The starting design was a nanobody directed at the large ribosomal subunit protein uL23 from Planctomycetota. Every structure and binding outcome described here was computed from models of the complex, and none was measured.

Target sequence: MEKNPYDIIRRPIITEKGEADTAERNAYHFEVAPGSNKIDIRGAIEKIYAHKGVKVNKVRVMNKKSKGRRFRFRKGKTRSWKKAIVFLDPEYKLELF

Starting design: DVQLVESGGGLVQPGGSLRLSCAASGRSISNYDMGWFRQAPGKEREFVVAISFLGRTKDAVSLEGRFTISRDNAKNTVYLQINSLRPEDTAVYYCASWFLFEVKGPGSSPVPQYWGQGTLVTVSS

Backbone model:
């Protein structure tokens, strides 16, 4: 069963470090679905931007914790989340306006 | 997976104003750039104005700032305020969206991923 690309790519992470990665390495930081892997994430980005022919060169994934296990959230267990860094072919840039 | 429905079109007199709405469903527009395009009979669809998911706006220079876009993410709705209406503004107005970023690259011009069905604005002389 194929995952919806817009469920895989949850939101951009816009930070000073992320903007530096974009300028220096054409790398874009996202929060992604926890169950996604590099193949899912590449496919999602390429499907979302297929109308422009975007090509992904590399994906790195990292598992993150939002607050650690010292405290319980009202919604249950400590939230973990997955971050991805998506490196695009240099011919393509994702731009904010 | 985003559905866009425009409303607010109708017949207006030259010099008048009109506010169009675009109701989105299926997904929150908080991660989407939103825009308005228009198509007059016998002409190609043209860009009017856009607002990014961060709230920045851009517009077609030829429209002289008469078109203002705004967004209300809590209502999942985008608006187009049209002032000083002219007969040449007669067109079907389309709401459109694309996810997060514009793509720059070979052959790149902004092409929305999702379109509404349009709402007709008629400016009678």
């Amino acid at each position: 069963m194929e995952k919806n690309p817009y469920d895989i790519i949850r939101r951009p992470i816009i930070t000073e470090k992320g903007e530096a990665d974009t300028a220096e390495r054409n790398a874009y930081h996202f929060e992604v679905a926890p169950g996604s892997n590099k193949i899912d994430i590449r496919g999602a980005i390429e499907k979302i931007y297929a109308h422009k022919g975007v090509k992904v060169n590399k994906v790195r994934v990292m598992n993150k914790k939002s607050k650690g296990r010292r405290f319980r959230f009202r919604k249950g267990k400590t939230r973990s989340w997955k971050k991805a860094i998506v490196f695009l072919d240099p011919e393509y840039k994702l731009e904010l306006f | 997976d985003v559905q866009l429905v425009e409303s607010g079109g109708g017949l207006v007199q030259p010099g008048g104003s009109l506010r169009l709405s675009c109701a989105a469903s299926g997904r929150s527009i908080s991660n989407y750039d939103m825009g308005w395009f228009r198509q007059a009979p016998g002409k190609e669809r043209e860009f009017v104005v856009a607002i990014s998911f961060l709230g920045r706006t851009k517009d077609a220079v030829s429209l002289e700032g008469r078109f203002t876009i705004s967004r209300d993410n809590a209502k999942n709705t985008v608006y187009l305020q049209i002032n000083s209406l002219r007969p040449e503004d007669t067109a079907v107005y389309y709401c459109a969206s694309w996810f997060l970023f514009e793509v720059k690259g070979p052959g790149s011009s902004p092409v929305p991923q999702y379109w509404g069905q349009g709402t007709l604005v008629t400016v009678s002389s």

Numbering runs sequentially along each chain, not by an antibody scheme. The binder's CDR3 made most of the contacts: Phe99 lay against target Tyr6, Ile9 and Ile48, Leu100 and Phe101 covered target Pro12 and Phe30, and the backbone of Glu102 and Lys104 paired with the target strand at Glu95 and Lys93. CDR2 gathered around the target's terminal Phe97, while CDR1 reached target Tyr6, Asp7 and Arg10. Each trial was compared with the reference, the best design up to that point.

Trial 1 made the mutation E102K in CDR3, where the glutamate shared a backbone hydrogen bond with target Glu95. Given E102K, the model expected diminished binding. The variant could not be placed with confidence, so no contacts explained why a charge complementary to Glu95 did not help.

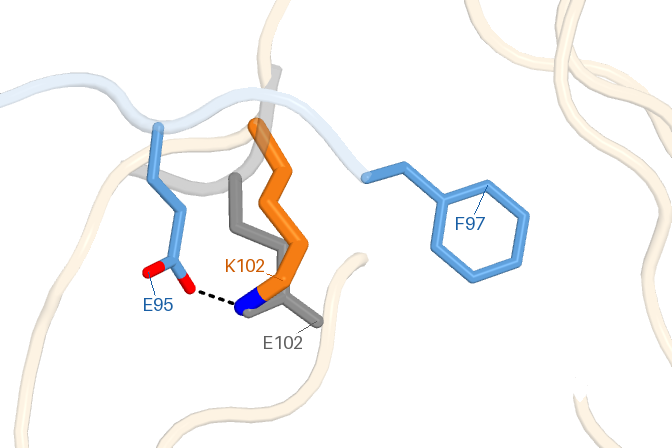
E102K beside target Glu95 and Phe97, with the old side chain in gray, the new one in orange and target residues in blue. Each close-up shows one of several predicted models, with close polar atoms joined by dashes; some don't hold up in repeat predictions, and the text doesn't count them.

Trial 2 tested P110I, at a CDR3 proline that only grazed target Lys52. The predicted binding outlook was neutral. Isoleucine found no lasting contact, though binder Val111 came to rest on target His51. The position seemed peripheral, and the reference stayed.

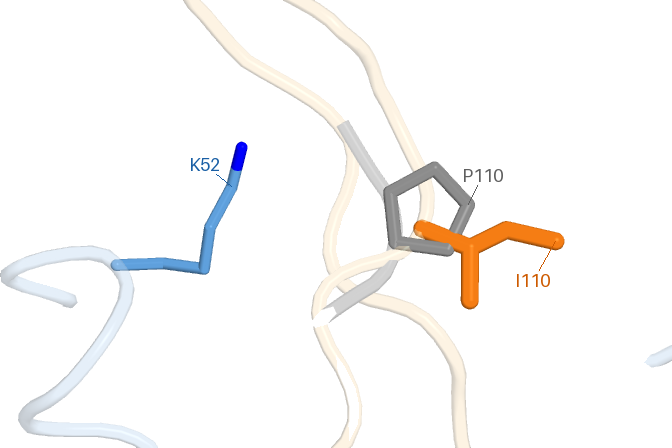
P110I near target Lys52.

Trial 3 tested R27A in CDR1. The arginine lay against target Tyr6, hydrogen-bonded to its backbone and formed a salt bridge with target Asp7. With alanine there, the complex was predicted to be less stable. No reliable pose emerged, but a methyl group can supply neither the reach nor the charge, which probably accounted for the loss.

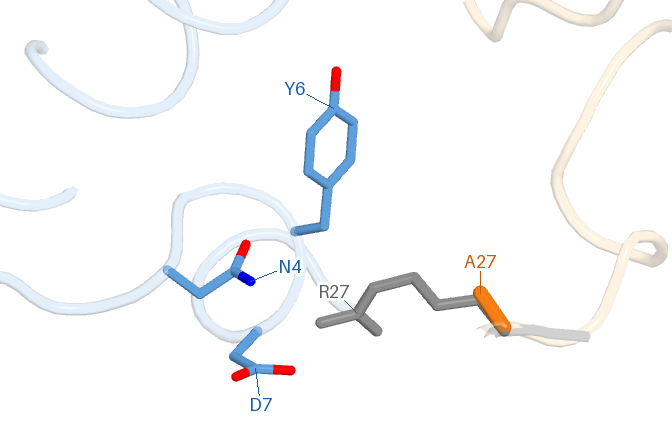
R27A overlaid on the reference pose, with target Asn4, Tyr6 and Asp7.

Trial 4 made F99Y, at the CDR3 phenylalanine that touched target Tyr6, Ile9 and Ile48 and bonded through its backbone to target Tyr49. The predicted outcome was a gain in binding. Tyrosine kept most of these contacts and added hydrogen bonds to the backbone of Tyr6 and Ile9. Its hydroxyl probably satisfied polar groups at the edge of an otherwise hydrophobic site. The variant became the reference.

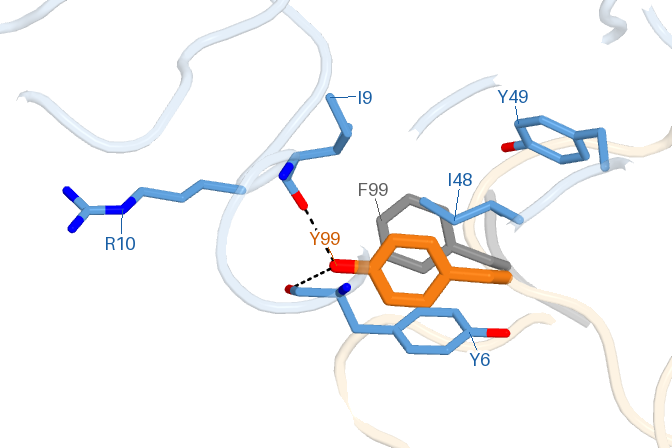
F99Y among target Tyr6, Ile9, Arg10, Ile48 and Tyr49.

Trial 5 combined D33N+S52N, in CDR1 and CDR2. Both original residues touched target Phe97, and the serine also hydrogen-bonded to its backbone. Given this pair, the model expected improved binding. The asparagines preserved those contacts, binder Leu100 regained a contact with target Phe30, and binder Glu102 no longer sat close to the like charge of target Glu95. Removing an acid near the target's terminal carboxylate may have helped, though neither mutation was isolated. Both were carried forward.

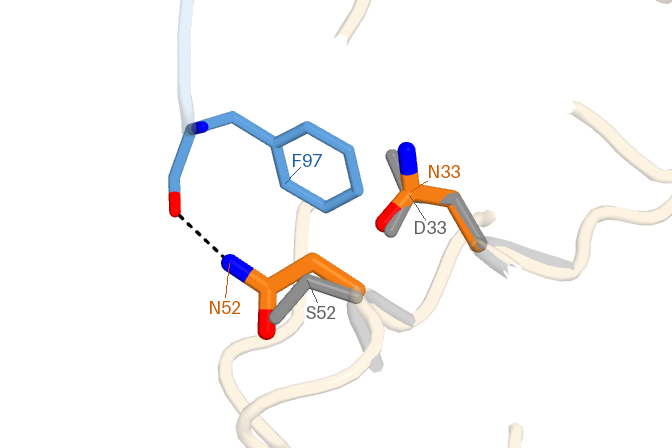
D33N+S52N around target Phe97.

Trial 6 paired G55N+Y99F. The CDR2 glycine had no persistent contact, whereas the tyrosine bonded to the backbone of target Tyr6 and Ile9. The predicted binding outlook was negative. Asn55 also stayed clear of the target, and Phe99 gave up both bonds, although binder Lys104 gained a salt bridge to target Glu95. In light of trial 4, the missing hydroxyl was the likelier cause.

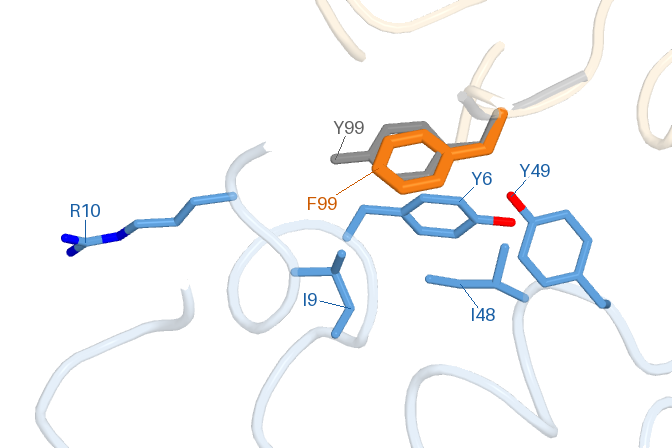
Y99F with target Tyr6, Ile9, Arg10, Ile48 and Tyr49.

Trial 7 introduced Y99H+Y114I in CDR3. Both tyrosines hydrogen-bonded to target Tyr6, and Tyr99 also reached target Ile9, Ile48 and Tyr49. With these mutations, the complex was predicted to be much less stable. Its pose was uncertain. Histidine is shorter than tyrosine and isoleucine has no hydrogen-bonding side chain, so either could have loosened the hold on Tyr6.

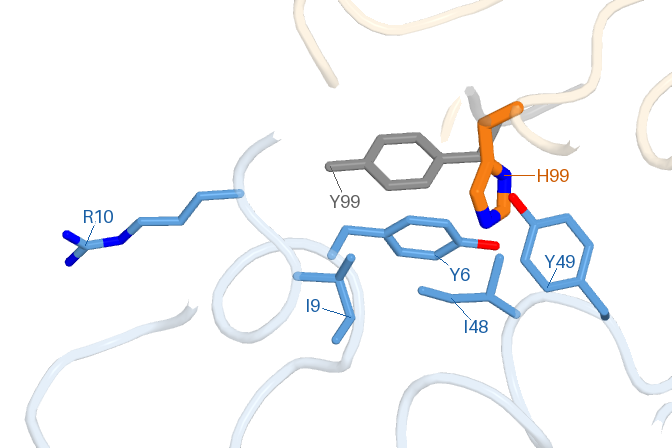
Y99H overlaid on the reference pose, with target Tyr6, Ile9, Arg10, Ile48 and Tyr49.

Trial 8 made Y32S+L100N+Q113M. Tyr32 in CDR1 brushed target Tyr6, Leu100 covered target Pro12 and Phe30, and Gln113 in CDR3 lay on target His51 while bonding to target Tyr6 and Ile48. The computed outcome was a loss of binding. Ser32 remained marginal, Asn100 touched only Pro12, and Met113 met Tyr6 and Ile48 without hydrogen bonds. Binder Tyr99 also lost its bonds to target Ile9 and Tyr49. Placing an amide on a hydrophobic patch was one plausible cost among several.

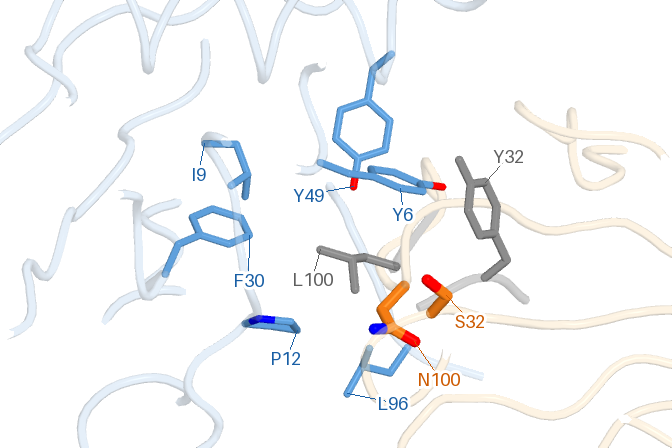
Y32S+L100N with target Tyr6, Ile9, Pro12, Phe30, Tyr49 and Leu96.

Trial 9 tested N52V+L100F, at the asparagine bonded to the backbone of target Phe97 and the leucine over target Pro12 and Phe30. Given both, the model expected greatly diminished binding. It offered no dependable pose. Valine lacks a side-chain hydrogen-bond donor and phenylalanine might have crowded the leucine's site, but their effects could not be separated.

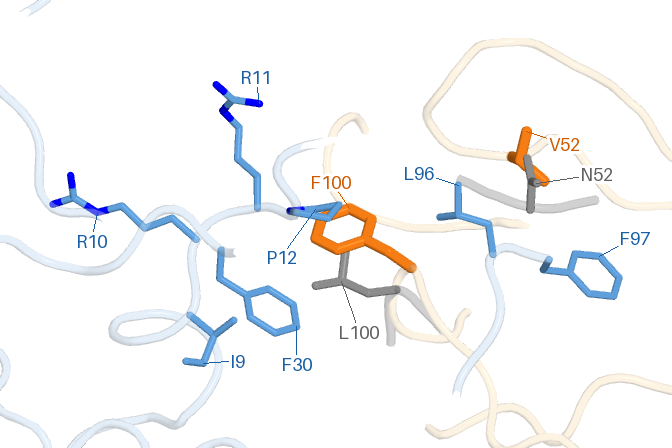
N52V+L100F with target residues including Pro12, Phe30, Leu96 and Phe97.

Trial 10 made Q113H alone, replacing the glutamine that contacted target Tyr6, Ile48 and His51. The predicted binding outlook was essentially unchanged. Histidine retained only the hydrogen bond to Tyr6, suggesting that the other contacts mattered little or were offset. The reference stayed.

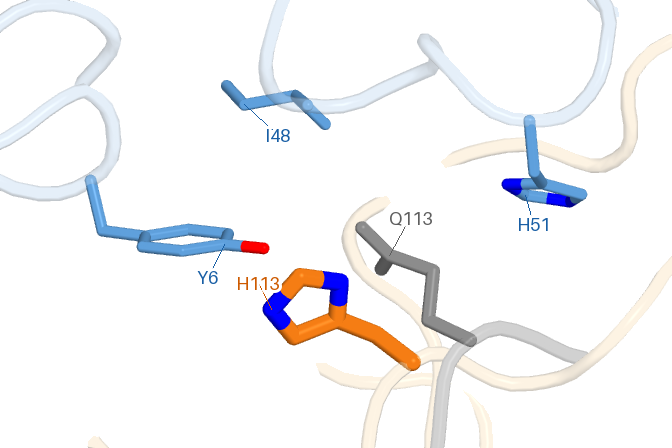
Q113H near target Tyr6, Ile48 and His51.

Trial 11 combined Y32F+K104R+Q113H. Tyr32 made only glancing contact with target Tyr6, Lys104 paired with the backbone of target Lys93 and lay along target Glu95, and Gln113 sat as before. With all three mutations, the complex was predicted to be more stable. Phe32 settled against Tyr6, Arg104 added a salt bridge to Glu95, and His113 bonded to Tyr6 and touched target His51. Binder Tyr114 also closed on Tyr6. Since Q113H alone had been neutral, the new ring packing or the salt bridge probably contributed, though neither was isolated. This became the reference.

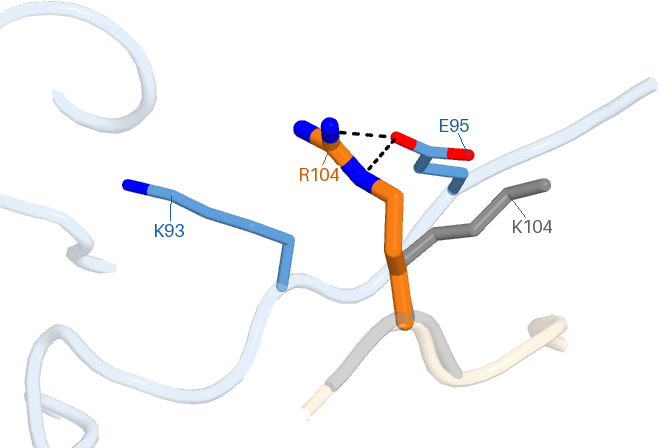
K104R beside target Lys93 and Glu95.

Trial 12 made N33D+T57I+Y114W. Asn33 and CDR2's Thr57 skimmed target Phe97, while Tyr114 both rested on and bonded to target Tyr6. The predicted outcome was a large loss of binding. Asp33 touched Phe97, Ile57 had no stable partner, and Trp114 lay on Tyr6 without the hydrogen bond. Binder Phe32 lost its packing on Tyr6, and His113 its bond to it. The bulkier ring may have disturbed this cluster, and the restored acid may have added a penalty.

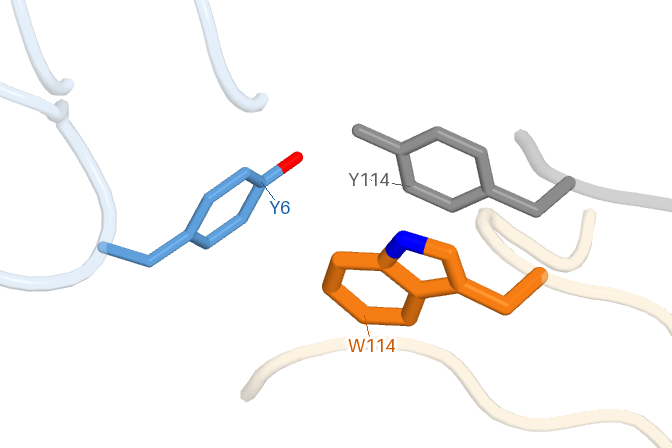
Y114W against target Tyr6.

Trial 13 tested R27H+R104D+P110Q. The arginines formed salt bridges with target Asp7 and Glu95, respectively, and the proline grazed target Lys52. The predicted binding outlook was strongly negative. No pose could be trusted, but giving up both bridges and placing an acid by Glu95 offered a reasonable explanation.

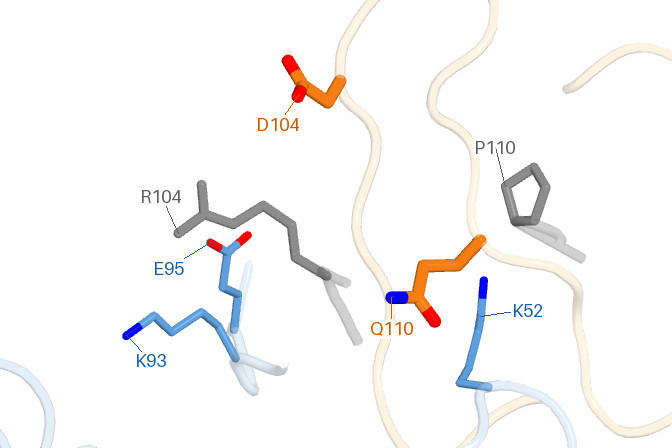
R104D+P110Q overlaid on the reference pose, with target Lys52, Lys93 and Glu95.

Trial 14 paired F53Y+E102R. The CDR2 phenylalanine covered target Pro12 and Leu96, and the glutamate touched target Phe97 and bonded by its backbone to target Glu95. With this pair, the complex was predicted to be less stable. Tyr53 kept the same partners and Arg102 gained a salt bridge to Glu95, but binder Asn52 lost its bond to Phe97, Arg56 its packing there, and His113 its bond to target Tyr6. Together with trial 1, this hinted that a long basic side chain suited position 102 poorly, although F53Y could have shared the blame.

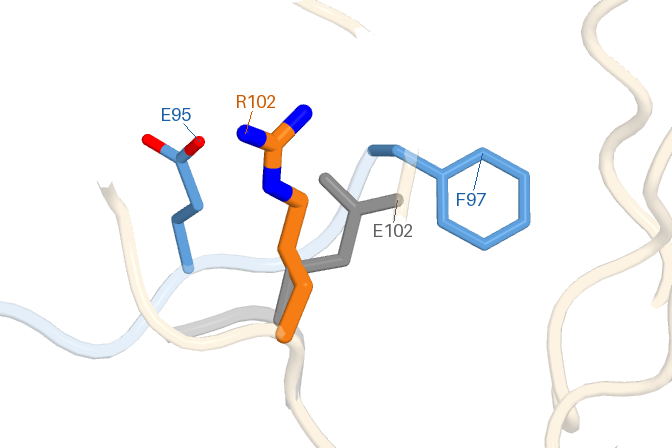
E102R beside target Glu95 and Phe97.

Trial 15 made Y99V, at the tyrosine nestled among target Tyr6, Ile9 and Ile48. The computed outcome was a steep loss of binding. The variant had no credible pose. Valine lacks both ring and hydroxyl, and probably left the site underfilled.

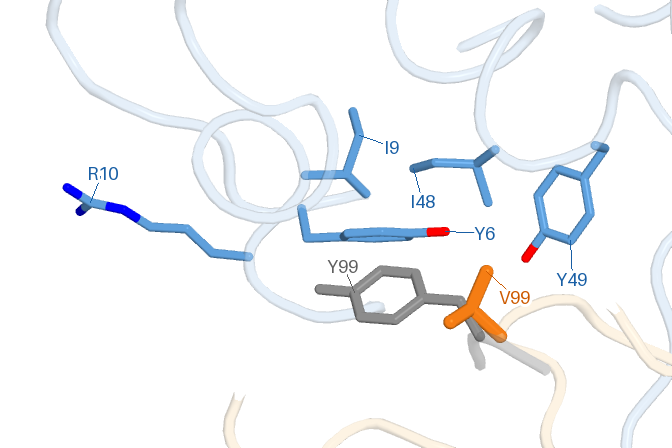
Y99V overlaid on the reference pose, with target Tyr6, Ile9, Arg10, Ile48 and Tyr49.

Trial 16 tested N52D, where the amide bonded to the backbone of target Phe97. Given N52D, the model expected diminished binding. Aspartate still touched Phe97 but lost the bond, and binder Arg56 lost its contact there. The site apparently needed a donor, which serine and asparagine provide and a carboxylate does not.

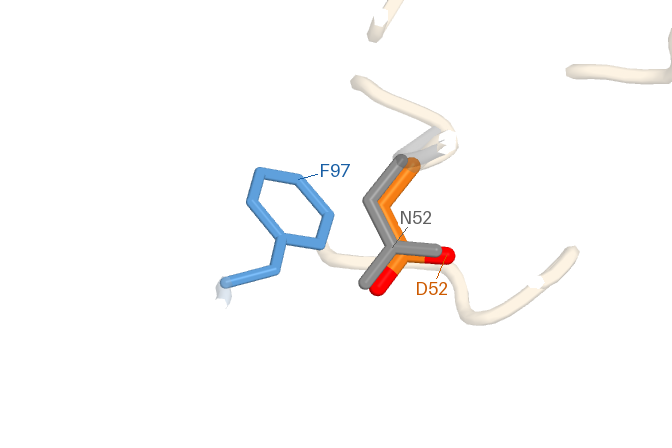
N52D next to target Phe97.

Trial 17 combined R27I+L100D. The arginine contacted target Tyr6 and Asp7, and the leucine rested on target Pro12. The predicted binding outlook was very poor. The model found no convincing placement. Losing the salt bridge and putting a charge on a hydrophobic surface could each have contributed.

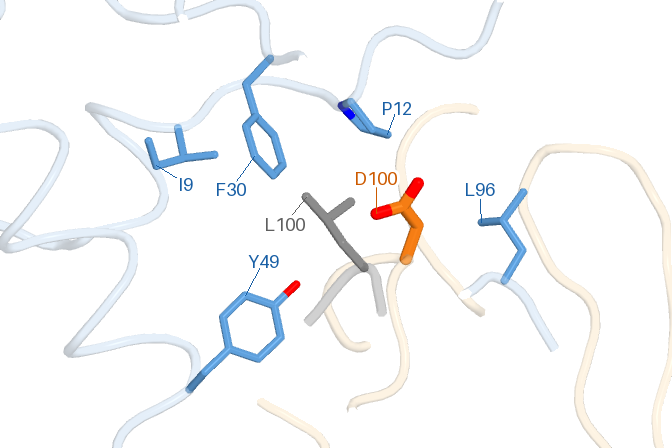
L100D overlaid on the reference pose, with target Ile9, Pro12, Phe30, Tyr49 and Leu96.

The best design overall came from trial 11 and carried Y32F+D33N+S52N+F99Y+K104R+Q113H. It was predicted to bind far better than the start, with moderate confidence in the modeled interface.

Final design: DVQLVESGGGLVQPGGSLRLSCAASGRSISNFNMGWFRQAPGKEREFVVAINFLGRTKDAVSLEGRFTISRDNAKNTVYLQINSLRPEDTAVYYCASWYLFEVRGPGSSPVPHYWGQGTLVTVSS

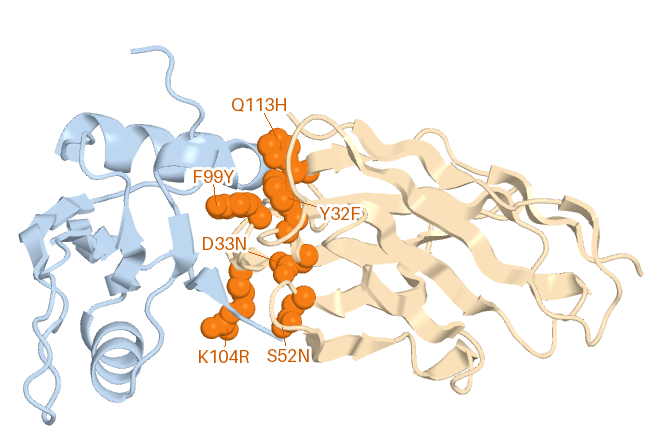
The final complex, with the target in pale blue, the binder in pale orange and side chains that differ from the start as orange spheres.

For this target, the predictions favored tyrosine at binder position 99, with its ring against target Tyr6, Ile9 and Ile48 and its hydroxyl reaching the target backbone. They also favored Arg27 opposite target Asp7 and a neutral hydrogen-bond donor at binder position 52 for target Phe97. Evidence from combined mutations supported Phe32 and Tyr114 around target Tyr6, Arg104 beside target Glu95, neutral Asn33, and Leu100 over target Pro12. Binder Phe101 and Val103, and the CDR3 backbone pairing with the target strand, also carried the interface but were never directly tested. Binder positions 110 and 113 tolerated the single mutations tried. The predictions argued against smaller side chains at binder position 99, losing Arg27, an acid at 52 and a basic residue at 102, and less directly against acids at 33, 100 and 104 or polar or bulkier replacements for Leu100.